Researcher: Which surface of the Volvox carteri sexual inducer glycoprotein does this nanobody cover?

Target: SLLAVCLVFMAVGLCTGQIVDVKFPSCRCERELTPFAIKSAATQLTSRNPGVVNLYCFEIGIVNSGSGACYTEPASQNLSKVSVYAQAAQRDRLSAFGVLLAGAPVSNMTYLTPRWDSLNMTTISNLNFSKTQANGTRICLELFKPTTINEFCEREGASGSFCWVALFNDNNCVPPNSTVVISKRLCCPRFQSFLSP

Starting nanobody: EVQLVESGGGLVQPGGSLTLSCAASGSTFTFNLMAWYRQAPGKKRELVAGILKSGTTFYMDSVKGRFTISRDNAKNSVYLQMNSLRAEDTAVYYCAAFYSGPNSKVYWGQGTLVTVSS

Modelled complex:
Amino acid sequence: SLLAVCLVFMAVGLCTGQIVDVKFPSCRCERELTPFAIKSAATQLTSRNPGVVNLYCFEIGIVNSGSGACYTEPASQNLSKVSVYAQAAQRDRLSAFGVLLAGAPVSNMTYLTPRWDSLNMTTISNLNFSKTQANGTRICLELFKPTTINEFCEREGASGSFCWVALFNDNNCVPPNSTVVISKRLCCPRFQSFLSP
Amino acid sequence: EVQLVESGGGLVQPGGSLTLSCAASGSTFTFNLMAWYRQAPGKKRELVAGILKSGTTFYMDSVKGRFTISRDNAKNSVYLQMNSLRAEDTAVYYCAAFYSGPNSKVYWGQGTLVTVSS
Repeated sequence: SLLAVCLVFMAVGLCTGQIVDVKFPSCRCERELTPFAIKSAATQLTSRNPGVVNLYCFEIGIVNSGSGACYTEPASQNLSKVSVYAQAAQRDRLSAFGVLLAGAPVSNMTYLTPRWDSLNMTTISNLNFSKTQANGTRICLELFKPTTINEFCEREGASGSFCWVALFNDNNCVPPNSTVVISKRLCCPRFQSFLSP
Repeated sequence: EVQLVESGGGLVQPGGSLTLSCAASGSTFTFNLMAWYRQAPGKKRELVAGILKSGTTFYMDSVKGRFTISRDNAKNSVYLQMNSLRAEDTAVYYCAAFYSGPNSKVYWGQGTLVTVSS
């Protein structure tokens, strides 16, 4: 099962983060699988200013087969937006987002000014990545030292060293309690990504 | 073009106080981070204290409660109030300013010597 795989793959306390149903993402969307996923291992890369900022990256992967409504949704064949669940008190610690396409050297990373959909949700939007463009691409957080990813990311009290990351098929964040009728199926699967030693 | 000028260093007795100042000129923007680093002989340069544009502060453990960092965004200036100084605080103190975003850059001052000695 998914829970059993979680325990085996993340045996050193990783599954404690899946016990609590967190309020993320805080947009009206279905959390069912799309073709896009975040790999369970987050990595730290050498930052462009090593004495000033840290750089932590989440790698996008592709789910090659599926049949659910979010998986087959036409809008889900491209990745629109990525969000990270962050502590509101830590918002000013985020210096930049980084985007590193698969196979590119770190020197080719594109850096973007952070945006926030809410106090707890930092977002990069308007990606419009095909599956080919997204596969192996890394989305990175540039954080002012001495801030670590563990201090930055919100876990609602769960133990462990991970971030919640959500992948969206739409650029807008419709409020979660909205009753507005939307014909497009809004999909926002979320993933735990753990800092590798 | 951007220049950081430190002042306020000098010789002080253990238990004494100093205020370091740093002003940035030649900039049309407010820096995301202004910070003080120090380097003692034979040691690596280390972050002492930092302050974000928002006012959020960071301190190395050994100076918490003794040093206070502040900034004036309108003047592009940063200050370090150093109290209860110890011999281990002896170092060259460097002002740093960081502009983040797509074309980030770190600017450094020339350094000001602080000597804590009886």

Modeller: It covers the target's R48 to V53 stretch, helical D92 and R93, and strand residues S95 and F144, with the loop beyond F144. Both chains are numbered sequentially, without antibody conventions. All structures and binding effects here are predictions, with no laboratory measurement behind them. Each variant is compared with the template, the best design so far.

Researcher: In CDR3, S100 rests against target S95. What does S100A do?

Modeller: Computed binding holds steady, so the template stays. Alanine only grazes target S95 and F144, suggesting the serine contact contributes little.

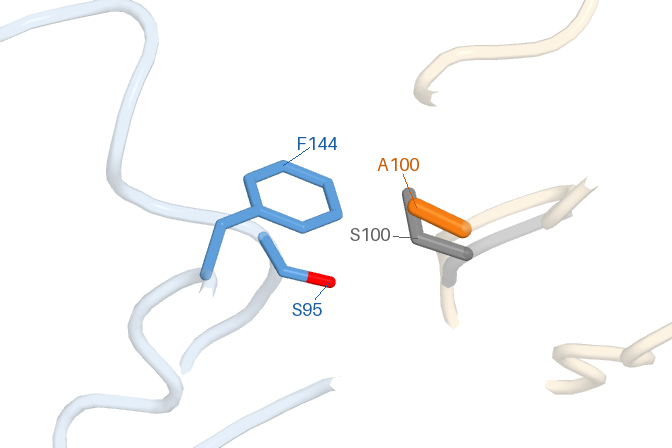
S100A near target S95 and F144, with the old side chain gray, the new one orange and target residues blue. Dashes in these pictures mark polar contacts in a single prediction; only those that persist from model to model count as bonds in the text.

Researcher: And F98Y, where the CDR3 ring lies against target N49, V52 and F144?

Modeller: Computed binding goes up, and this becomes the template. Tyrosine keeps those contacts, reaches target V53 and hydrogen-bonds to E142. Its hydroxyl probably suits the polar rim of this hydrophobic patch.

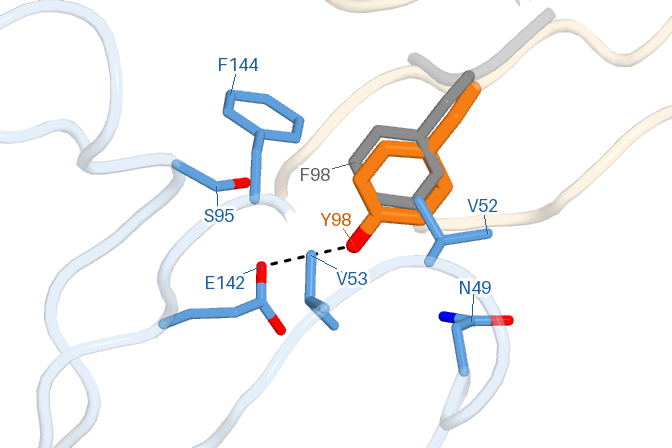
F98Y among target N49, V52, V53, E142 and F144.

Researcher: K105 in CDR3 just brushes target N49. What about K105E?

Modeller: It scores far below the template. Glutamate makes no lasting contact, and binder Y98 loses target N49 and V53. The charge reversal may unsettle CDR3.

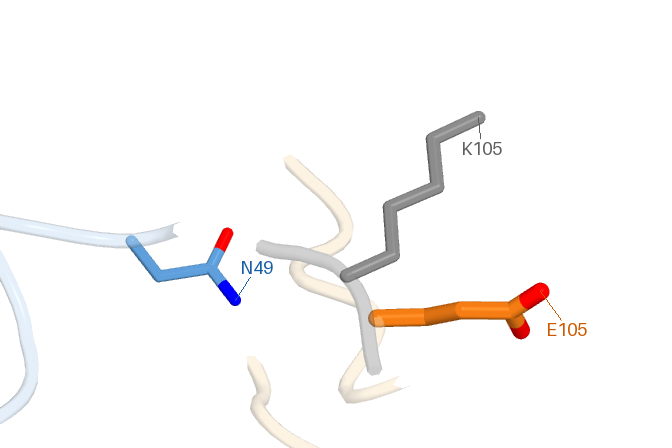
K105E beside target N49.

Researcher: T30I+S100A pairs a CDR1 position off the interface with the serine now hydrogen-bonded to target S95. What happens?

Modeller: The variant scores level, and neither replacement is kept. Binder I30 stays off the target and A100 loses that bond, which seems dispensable.

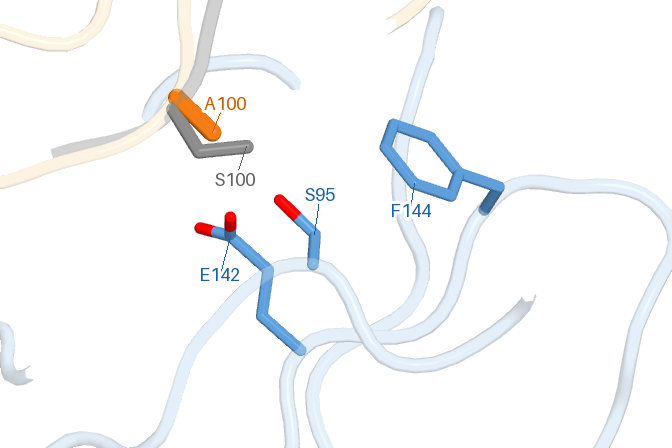
S100A with target S95, E142 and F144.

Researcher: F58 in CDR2 leans on target R93 and P146. How does F58W fare?

Modeller: Computed binding goes down sharply. Tryptophan trades target R93 for F144 and K145, while CDR3 loses hydrogen bonds to target R48 and N49. The larger ring may shift the whole binder.

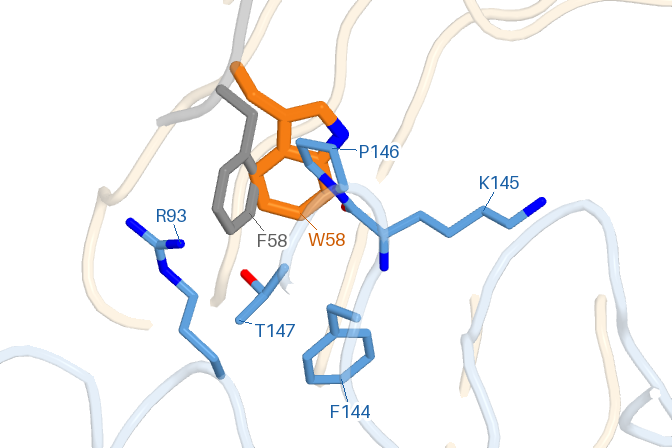
F58W among target R93, F144, K145 and P146.

Researcher: What about T30I+N32D in CDR1, where only N32 meets the target, at F144?

Modeller: The pair is expected to enhance affinity, and both enter the template. D32 hardly reaches target F144. Binder Y37 and P102 gain contact with target G51 and Y111, though hydrogen bonds to target E142 and S95 disappear. T30I looked neutral earlier, which points toward N32D without isolating it.

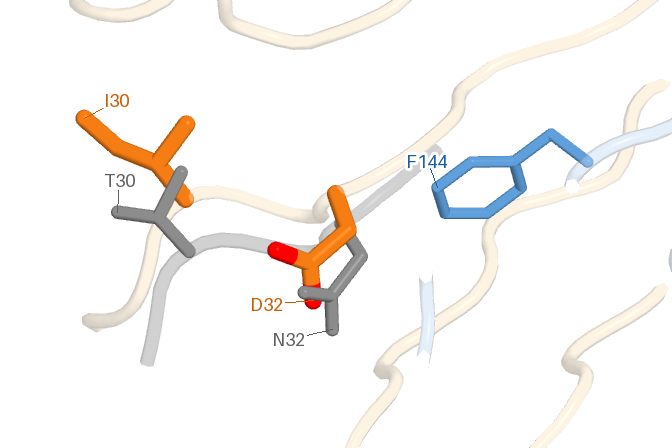
T30I+N32D with target F144.

Researcher: S54 in CDR2 hydrogen-bonds to target D92. What follows from S54R?

Modeller: Computed binding is about unchanged, and serine stays. Arginine finds no stable partner, despite the nearby acid. The bonds to target E142 and S95 return, perhaps compensating.

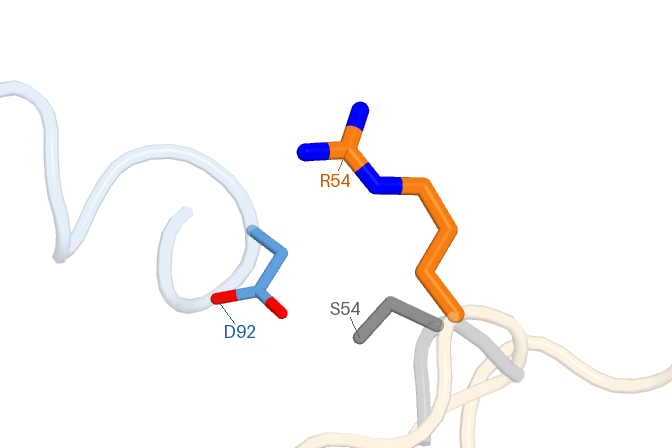
S54R beside target D92.

Researcher: And S104Y, at the CDR3 serine that hydrogen-bonds to target R48 and N49?

Modeller: It is expected to reduce affinity greatly. The binder can no longer be placed reliably, so its contacts are unknown. A bulky ring may not fit this polar site.

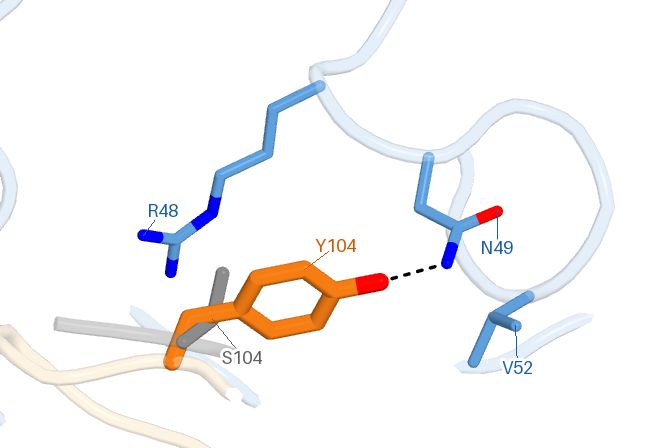
S104Y with target R48, N49 and V52.

Researcher: Back at the serine bonded to target D92, what does S54N give?

Modeller: The variant scores far below the template. Asparagine still bonds to D92, but binder Y37, F58 and S100 lose packing against target G51, R93 and S95. Since arginine is tolerated without that bond, keeping it through a longer side chain may displace the binder.

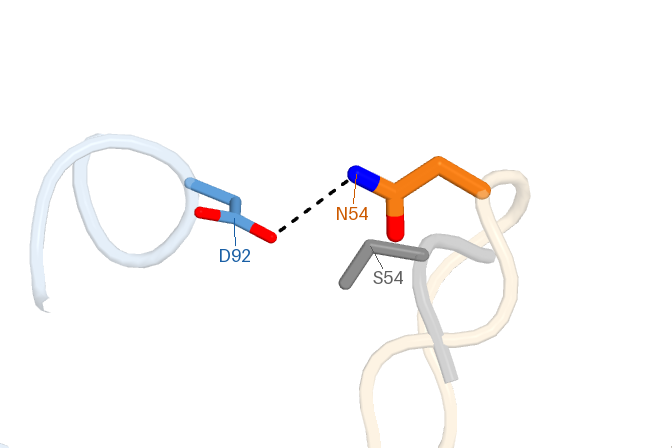
S54N beside target D92.

Researcher: T57 in CDR2 has no regular target partner. Does T57A matter?

Modeller: It scores level and is not kept. Alanine also stays clear of the target, which probably explains the indifference.

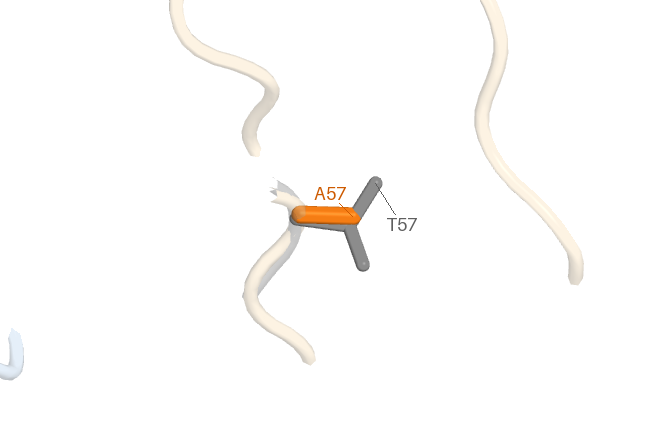
T57A, with no target residue close enough to draw.

Researcher: Binder Y98 now hydrogen-bonds to target N49 and touches V52, V53 and F144. What about Y98F?

Modeller: Computed binding goes down. Phenylalanine preserves the packing but cannot make the bond, again suggesting that a polar tip helps.

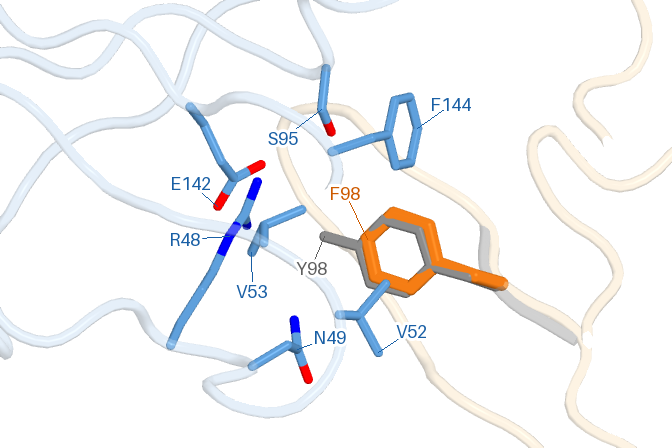
Y98F among target N49, V52, V53 and F144.

Researcher: L33 in CDR1 sits against target F144. And L33Y?

Modeller: Expected affinity hardly moves, so leucine stays. Tyrosine adds target V52 and a bond to the K145 backbone, but CDR3 loses contact with target S95 and Y111. These may cancel out.

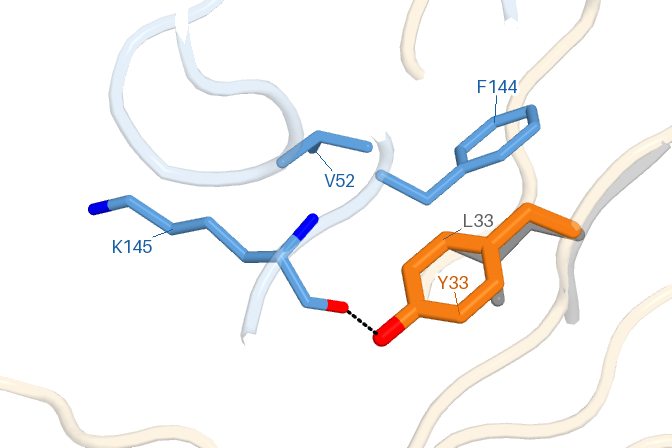
L33Y with target V52, F144 and K145.

Researcher: Binder D32 only skims target F144. How does D32M compare?

Modeller: It scores below the template. Methionine settles against F144, but binder G101 and P102 lose their backbone bonds to target R48. The extra packing seems to cost CDR3 its position.

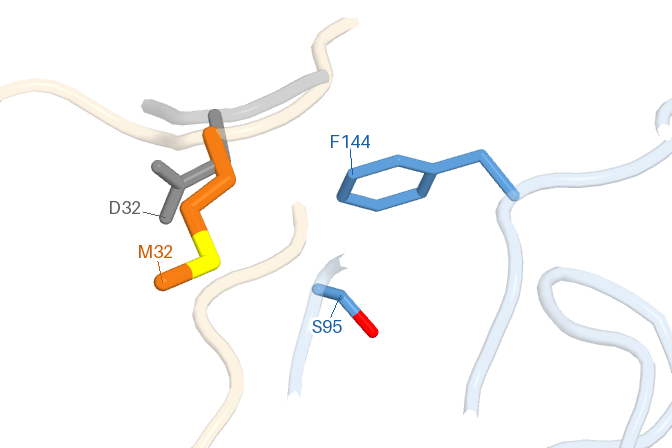
D32M near target S95 and F144.

Researcher: Y98K+N103D changes the tyrosine on target N49, V52, V53 and F144, plus a CDR3 residue brushing target R48. What results?

Modeller: Computed binding stays about the same, and the template stands. Binder K98 gives up the ring contacts and brings positive charge near target R48, which binder D103 only grazes. The aspartate might offset that charge, but the contacts don't explain the tolerance.

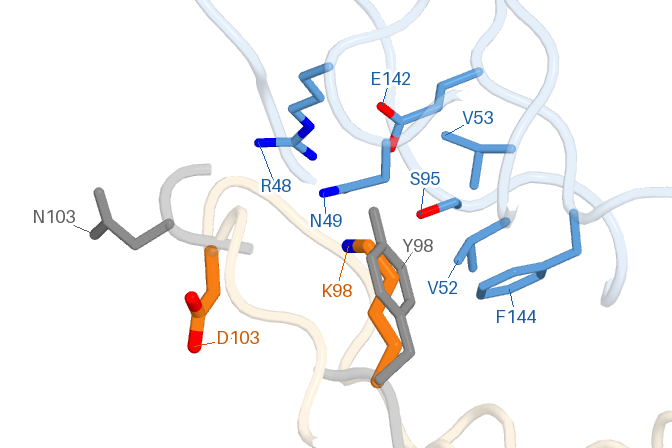
Y98K+N103D among target R48, N49, V52, E142 and F144.

Researcher: G101 in CDR3 bonds to target R48 through its backbone. What about G101Q?

Modeller: This replacement is expected to reduce affinity. Glutamine reaches target Y111 and L112, but the R48 bonds from binder positions 101 and 102 give way to one from S100. Glycine probably permits a loop shape that glutamine disfavors.

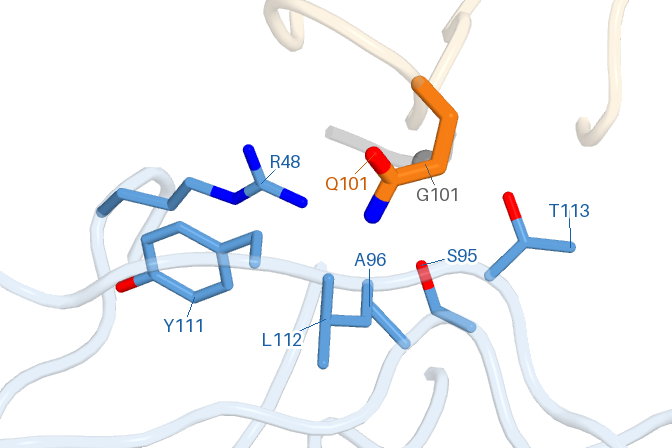
G101Q with target R48, S95, Y111 and L112.

Researcher: L52 in CDR2 touches both target D92 and F144. What does L52W do?

Modeller: Computed binding goes down steeply, and no trustworthy placement emerges. Tryptophan may be too large for the space between them.

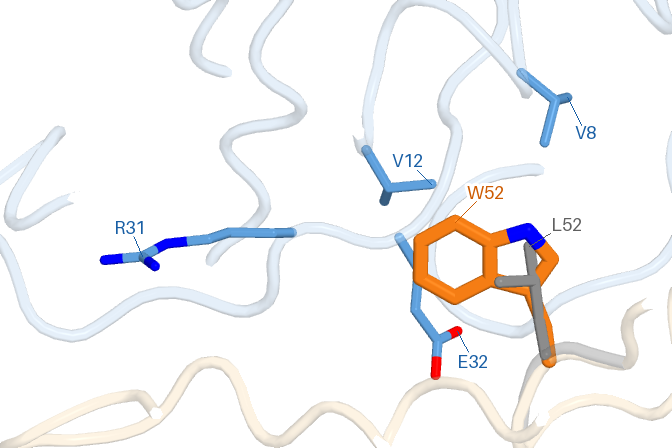
L52W, with the old binder laid onto the new pose, near target V8, V12, R31 and E32.

Researcher: F29 in CDR1 makes no persistent target contact. And F29S?

Modeller: It scores above the template and is kept. Serine stays off the target too, but binder G101 gains a backbone bond with target S95 and P102 reaches target T113, while V106 leaves target V52. The effect is presumably indirect, through how the loops settle.

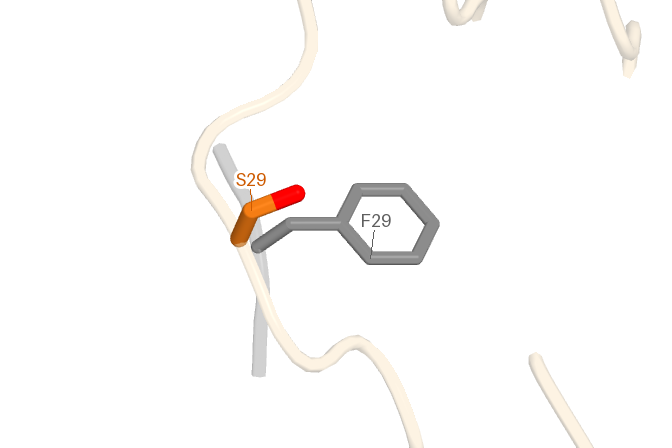
F29S, with no target residue close enough to draw.

Researcher: Which design is best overall?

Modeller: F29S+T30I+N32D+F98Y scores far above the start, with a confidently predicted interface.

Final nanobody: EVQLVESGGGLVQPGGSLTLSCAASGSTSIFDLMAWYRQAPGKKRELVAGILKSGTTFYMDSVKGRFTISRDNAKNSVYLQMNSLRAEDTAVYYCAAYYSGPNSKVYWGQGTLVTVSS

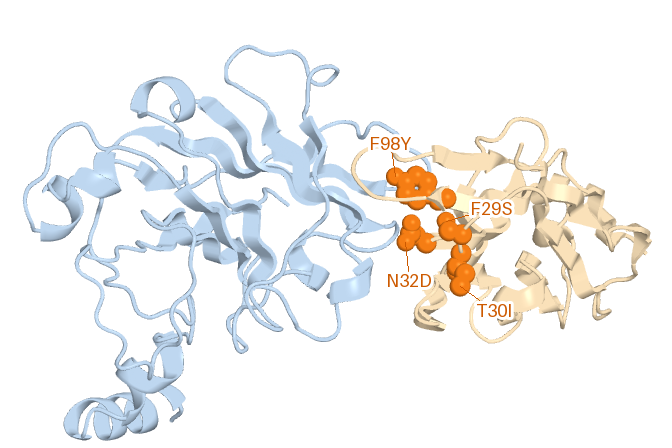
The final complex, with the target pale blue, the binder pale orange and side chains that differ from the start as orange spheres.

Researcher: What does this target want from a binder?

Modeller: The predictions favor covering target F144 with binder L33, L52 and Y98, where tyrosine outdoes phenylalanine. They favor a compact CDR3, with G101, P102 and S104 hydrogen-bonding to the target's R48 and N49 loop. In CDR2, the small hydroxyl residues S54 and T56 meet target D92, while F58 lies on target R93 and P146. In CDR1, serine is preferred to phenylalanine at 29 and aspartate to methionine at 32, despite little direct contact.

They disfavor tryptophan at binder positions 52 and 58, asparagine at 54, glutamine at 101, tyrosine at 104 and glutamate at 105. Be wary of a new local contact that costs hydrogen bonds to target R48 and N49.